# A minibinder against an AMP-binding enzyme C-terminal domain

The target is an AMP-binding enzyme C-terminal domain-containing protein from Bilateria.

Target sequence: MLKVDYHDAVFVVGALDETLILRGMRYHPIDIENSVMRAHKRIAECAVFTWTNLLVVVAELDGPETEALDLVALITNTVLEEHHLIVGIVVIADPGTVPINSRGEKQRMHLRDGFLADQLDPIYVAYNM

Starting binder: SMFERTKRFANRFLEEVKDNIKEQIVAIRYLIKHLRFQRRMAKQSSSGSKSEIRELDESLAYLEEALKELKKQQ

All structures and outcomes here are computed predictions of the interface, and none has been tested by experiment.

## The binder's helices and their target partners

The first mutant, Phe37Leu in the binder's second helix, underperforms the starting design by a wide margin in silico. Phe37 rests against the target's Leu69 and Tyr124, whereas with leucine the binder cannot be placed reliably. Hydrophobicity alone seems insufficient here.

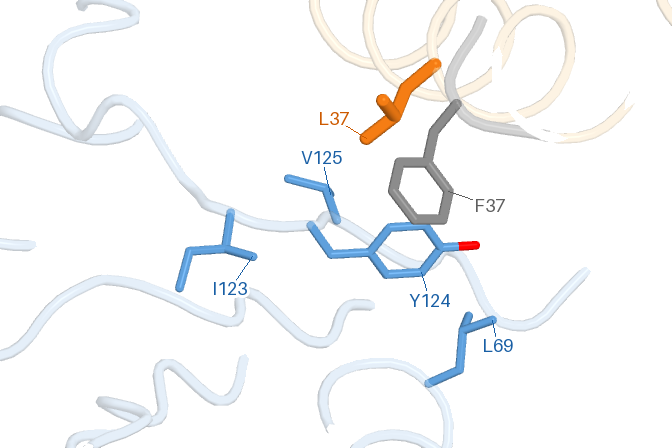
Phe37Leu beside the target's Leu69, Ile123, Tyr124 and Val125, with the old side chain gray, the new one orange and target residues blue. Throughout, dashed lines are the polar contacts of just the one model drawn; some don't hold up in repeat predictions, and the text doesn't count them.

Glu23Phe is predicted to be damaging. The binder's Glu23 lies against the target's Trp51 and hydrogen-bonds to it. Phenylalanine cannot make that bond, which may be why the modelled complex becomes uncertain.

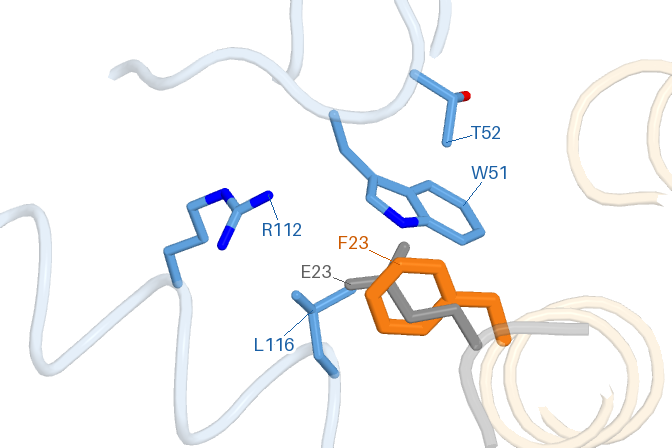
Glu23Phe with the target's Trp51, Thr52, Arg112 and Leu116.

Arg29Tyr underperforms in silico. The binder's arginine forms a salt bridge with Asp118 in a target loop, and the tyrosine mutant yields no dependable arrangement. A rigid, neutral ring may be a poor neighbour for that acid.

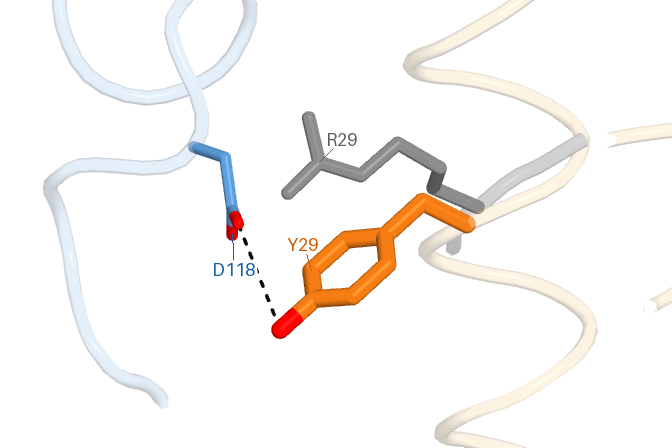
Arg29Tyr next to the target's Asp118.

The pair Phe13Trp + Glu23Lys is predicted to harm the interface. Phe13, in the binder's first helix, nestles among the target's Trp51, Leu54 and Tyr127. One edit enlarges this ring while the other reverses the charge beside Trp51. The binder's placement becomes unclear, and either could be responsible.

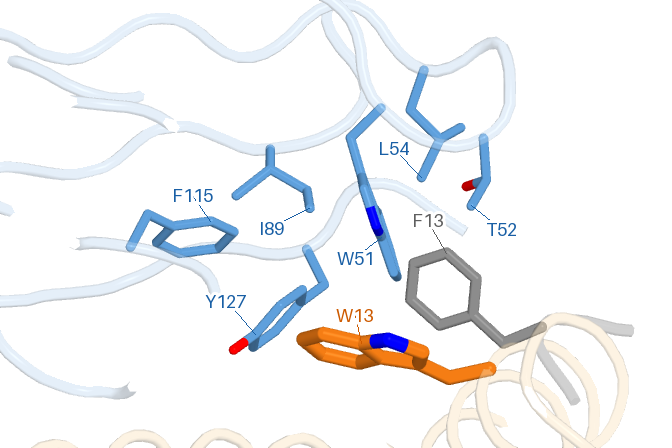
Phe13Trp among the target's Trp51, Thr52, Leu54, Ile89, Phe115 and Tyr127.

## The target's Asp118 loop and the following strand

Lys33Arg + Phe37Gln is predicted to be tolerated, about level with the starting design, which remains the best design so far. The binder's Lys33 forms a salt bridge with the target's Asp118, while arginine leans on Pro122 instead. Gln37 gives up the target's Leu69, keeps Tyr124 and hydrogen-bonds to the backbone of Val125. That bond may offset the missing ring, though the two edits cannot be judged separately.

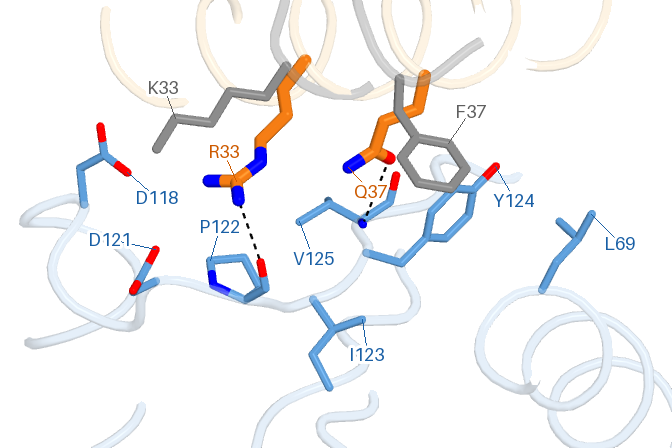
Lys33Arg + Phe37Gln with the target's Leu69, Asp118, Pro122, Tyr124 and Val125.

Lys33His underperforms in silico. Where lysine reaches the target's Asp118, the shorter, mostly neutral histidine leaves the complex poorly defined. Since the previous mutant manages without the salt bridge, length or positive charge may matter more than that particular pairing.

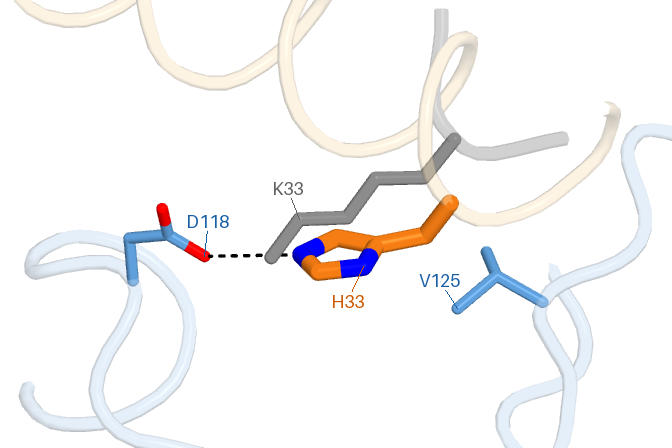
Lys33His near the target's Asp118 and Val125.

## Around the target's Trp51 and Tyr127

Glu23Arg is predicted to be severely damaging, and no clear binding mode emerges. Glutamate can accept a hydrogen bond from the ring nitrogen of the target's Trp51, but arginine's side chain is a donor. It may also be repelled by the target's nearby Arg112.

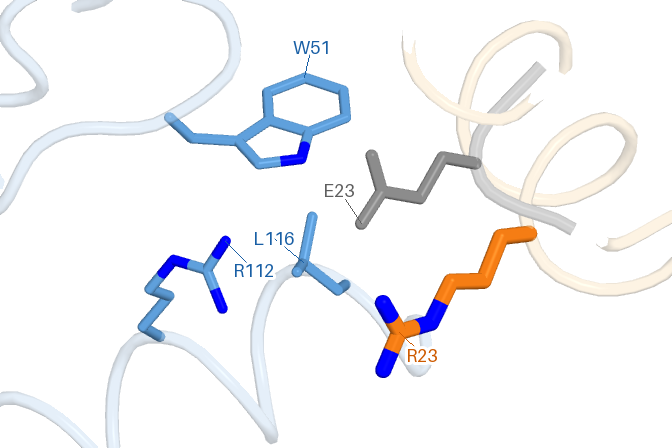
Glu23Arg facing the target's Trp51, Arg112 and Leu116.

With Phe9Tyr, the design underperforms in silico. The binder's Phe9 sits against the target's Tyr127 and Met129, and adding just a hydroxyl makes the predicted placement unreliable. Perhaps the site has no room or partner for a polar tip.

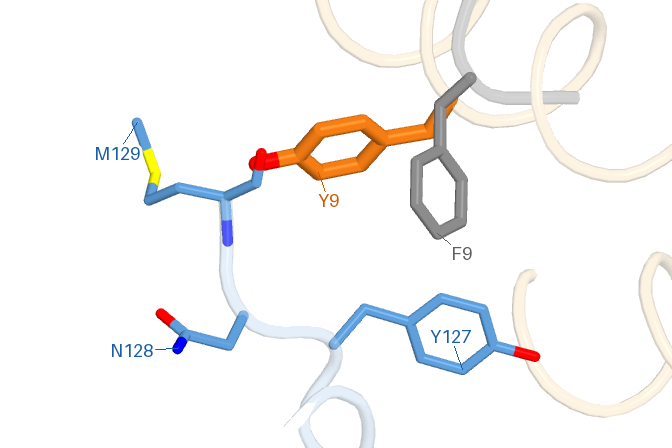
Phe9Tyr beside the target's Tyr127, Asn128 and Met129.

Glu23Leu is predicted to be damaging, with the binder's position left unresolved. Leucine could offer the target's Trp51 a nonpolar surface, but not glutamate's hydrogen bond. Aromatic, basic and aliphatic replacements all lack an acceptor, suggesting that this is what position 23 needs.

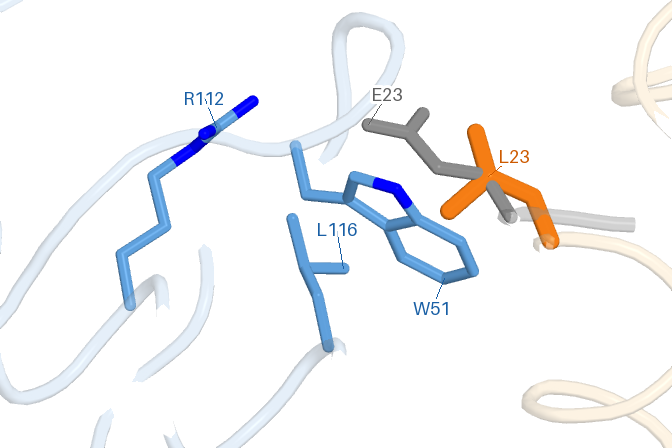
Glu23Leu with the target's Trp51, Arg112 and Leu116.

Val26Leu greatly outperforms the starting design in silico and becomes the best design so far. The binder's valine touches only the target's Leu116, while the longer leucine also reaches Trp51 and Asp118, probably filling spare space between them. Further along, the binder's His34 gains a hydrogen bond to the backbone of Tyr127 and a contact with Met129, and its Phe37 picks up Ala68. The binder's Ala27 loses touch with Trp51. Leu26 is carried forward.

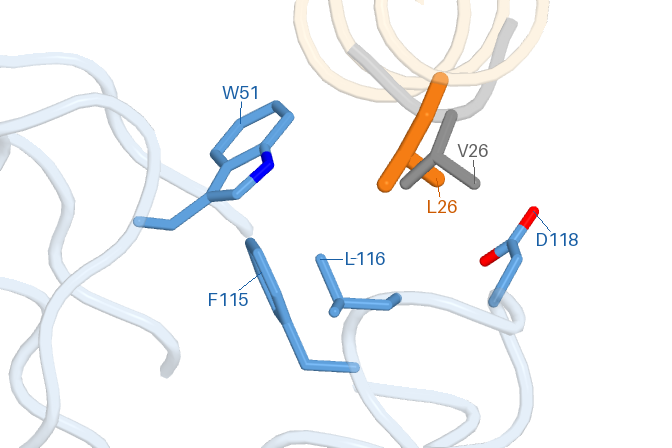
Val26Leu among the target's Trp51, Phe115, Leu116 and Asp118.

## Along the binder's second helix

Against the Leu26 design, Phe37Met underperforms badly in silico. Phenylalanine spans the target's Ala68, Leu69 and Tyr124, but methionine leaves the first two, which lie in a helix, and touches only Ile123 and Tyr124 in the strand. The binder's His34 also slips off Tyr124, Tyr127 and Met129. Like leucine, methionine offers neither a broad ring nor glutamine's backbone hydrogen bond, which may explain the result.

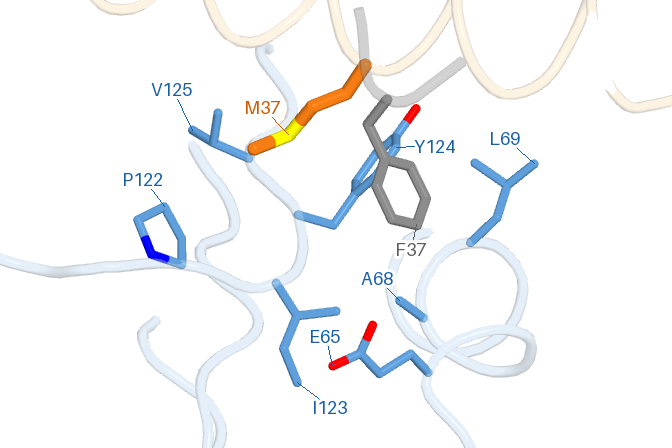
Phe37Met with the target's Glu65, Ala68, Leu69, Ile123 and Tyr124.

Tyr30His + Gln38Glu is predicted to be highly damaging and gives no trustworthy complex. The binder's Tyr30 hydrogen-bonds to the backbone of the target's Phe115 and lies against Phe115, Asp118, Val125 and Tyr127, whereas Gln38 only grazes Tyr124. Shortening so well-connected a tyrosine is the likelier cause, but this mutant does not isolate it.

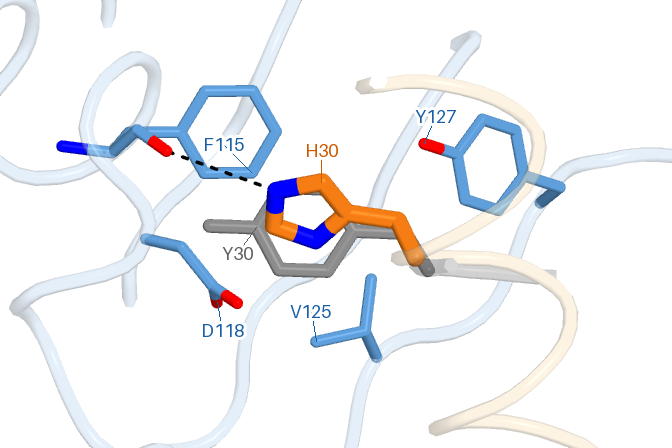
Tyr30His among the target's Phe115, Asp118, Val125 and Tyr127.

Arg29Lys is predicted to be advantageous, and Lys29 joins Leu26 in the best design so far. The binder's arginine lies against the target's Asp118 in a salt bridge, yet lysine hardly meets that residue, and the binder's Met41 also loses contact with Thr66. The contacts do not explain the gain. They do suggest that this salt bridge is dispensable, so the trouble with tyrosine probably lies in its ring or its lack of charge.

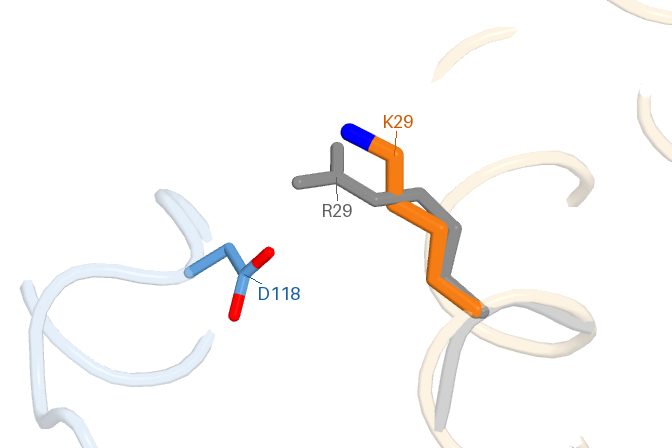
Arg29Lys next to the target's Asp118.

## The target's C-terminal end

Leu31Glu + Leu35Phe underperforms the best design so far by a large margin in silico. The binder's Leu31 touches the target's Tyr127 and Met129, and glutamate keeps only Tyr127. Neither side chain at position 35 makes lasting contact with the target. Some contacts appear further along the helix, but the binder's His34 loses its bond to the Tyr127 backbone. A charge in this nonpolar patch is a plausible cause, though Phe35 may contribute.

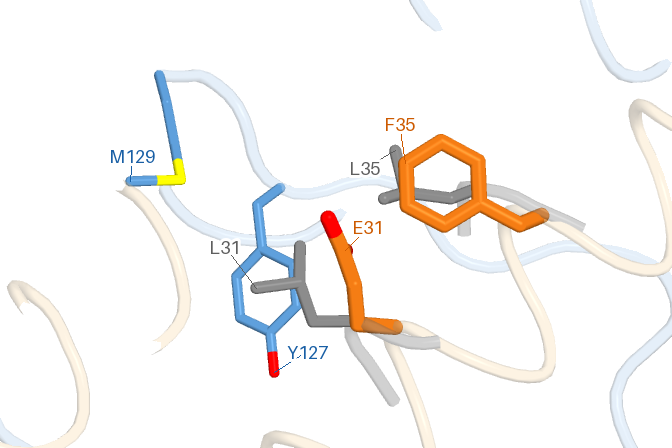
Leu31Glu + Leu35Phe with the target's Tyr127 and Met129.

For Leu31Phe, the prediction is heavy damage. Phenylalanine touches the same target residues as leucine, Tyr127 and Met129, and the binder's His34 even gains a hydrogen bond to Tyr124. The contacts leave this unexplained, although the ring may simply fit less well.

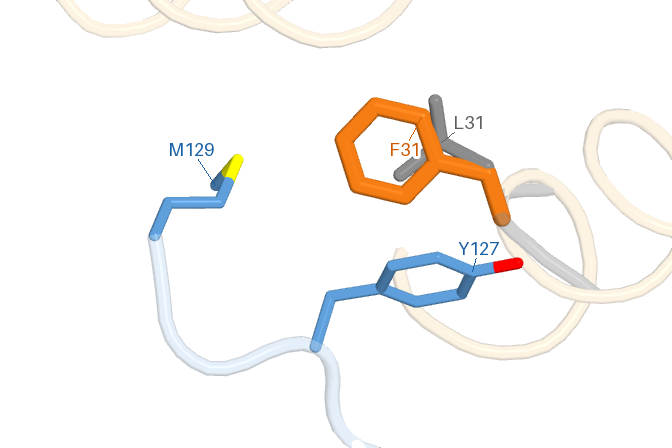
Leu31Phe against the target's Tyr127 and Met129.

Phe9Met strongly underperforms in silico. Of phenylalanine's two target partners, methionine holds Tyr127 and releases Met129. The binder's Arg12 and Phe13 take up contact with Met129, while its Leu31 loses that residue and Phe13 leaves the target's Thr52. The Phe9 ring seems to organize the whole cluster.

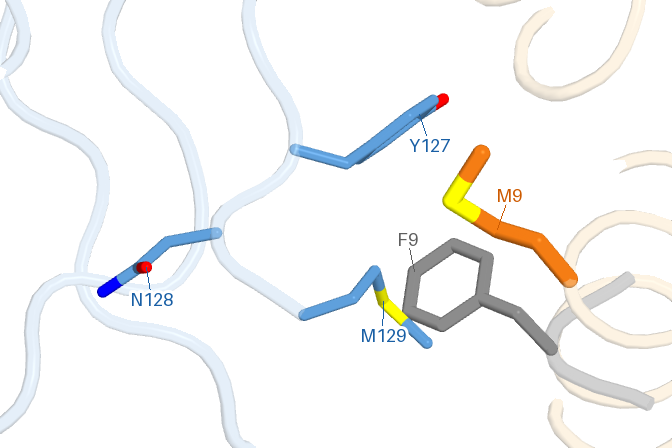
Phe9Met beside the target's Tyr127, Asn128 and Met129.

Phe9Trp is predicted to be very damaging. Tryptophan keeps the target's Met129 but loses Tyr127, and once more the binder's Leu31 parts from Met129 and its Phe13 from Thr52. A new salt bridge from the binder's Lys29 to Asp118 does not compensate. Taken with tyrosine and methionine, this suggests a site closely matched to phenylalanine's shape.

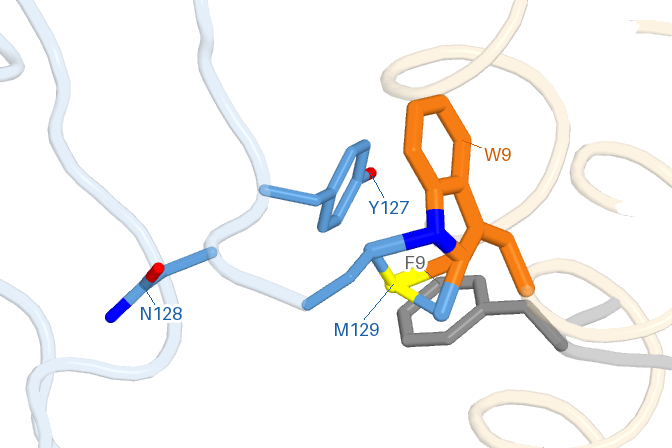
Phe9Trp beside the target's Tyr127, Asn128 and Met129.

## The strand around the target's Tyr124

His34Gln + Gln38Glu outperforms the best design so far in silico, and both edits are carried forward. The binder's His34 hydrogen-bonds to the backbone of the target's Val125 and Tyr127. Glutamine keeps the Tyr127 bond and lies along Tyr124, Val125 and Ala126, giving up Met129. Glu38 turns a glancing contact with Tyr124 into close packing and a hydrogen bond. The binder's Phe37 and Met41 also gain the target's Glu65 and Thr66, respectively.

A closer fit along the strand may underlie the gain, but neither edit can claim it alone. Glu38's presence here does add to the suspicion that Tyr30His caused the earlier loss.

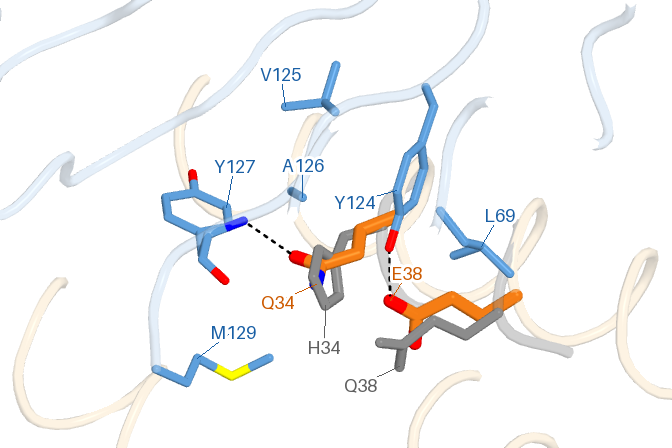
His34Gln + Gln38Glu along the target's Tyr124, Val125, Ala126, Tyr127 and Met129.

Phe9Val + Phe37Trp is predicted to be damaging and is not kept. The small valine retains the target's Tyr127 but not Met129. Trp37 keeps Ala68, Leu69 and Tyr124 and hydrogen-bonds to Glu65, but loses Ile123. Meanwhile the target's Tyr127 loses its backbone hydrogen bond with the binder's Ala27 and its contact with Tyr30. The other position 9 mutants make valine a suspect, although tryptophan's own effect is unknown.

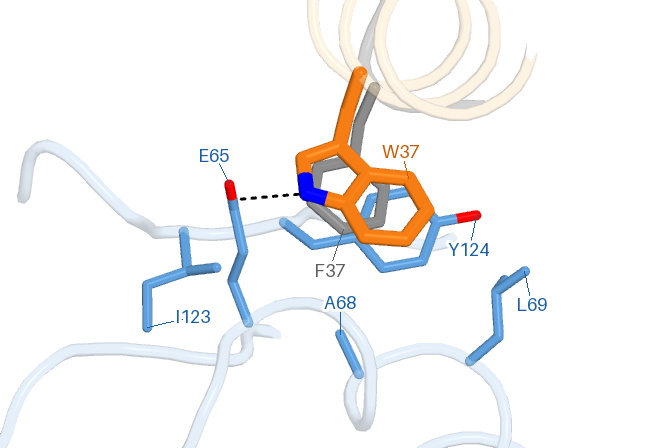
Phe37Trp with the target's Glu65, Ala68, Leu69, Ile123 and Tyr124.

## The complex as a whole

The best design overall carries Val26Leu + Arg29Lys + His34Gln + Gln38Glu. It far outperforms the starting design in silico, and its interface is predicted with confidence.

Final binder: SMFERTKRFANRFLEEVKDNIKEQILAIKYLIKQLRFERRMAKQSSSGSKSEIRELDESLAYLEEALKELKKQQ

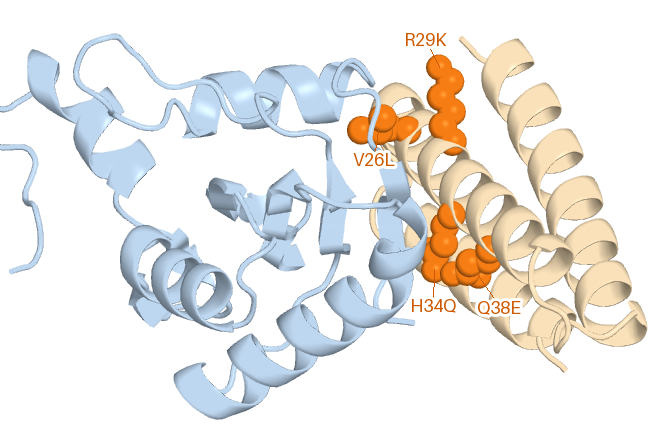
The whole final complex, with the target pale blue, the binder pale orange and side chains that differ from the start as orange spheres.

## What this target wants from a binder

The predictions favor closely fitted nonpolar side chains around the target's Trp51, Tyr127 and Met129. On the binder, that means phenylalanine at 9, leucine at 31 and leucine at 26, where it bridges Trp51 and Leu116 and gives the clearest gain from a single edit. Phe13 and Tyr30 also contact several target residues and look worth keeping, though each is changed only alongside another edit. Position 37 favors phenylalanine, spanning the target's Leu69 helix and Tyr124 strand, with glutamine tolerated in the company of Arg33.

Among the polar positions, the models favor glutamate at 23 to accept a hydrogen bond from the target's Trp51, and Gln34 together with Glu38 to bond with the Tyr127 backbone and Tyr124. Near the target's Asp118, they favor long, basic side chains at binder positions 29 and 33, with lysine preferred at 29 even without a salt bridge.

The predictions argue against replacing the binder's Phe9, Glu23 or Leu31, against leucine or methionine at 37, and against tyrosine at 29 or histidine at 33. Extra bulk or an added polar contact is no guarantee of improvement: in these models, a side chain does best when it fits its site and leaves its neighbours well seated.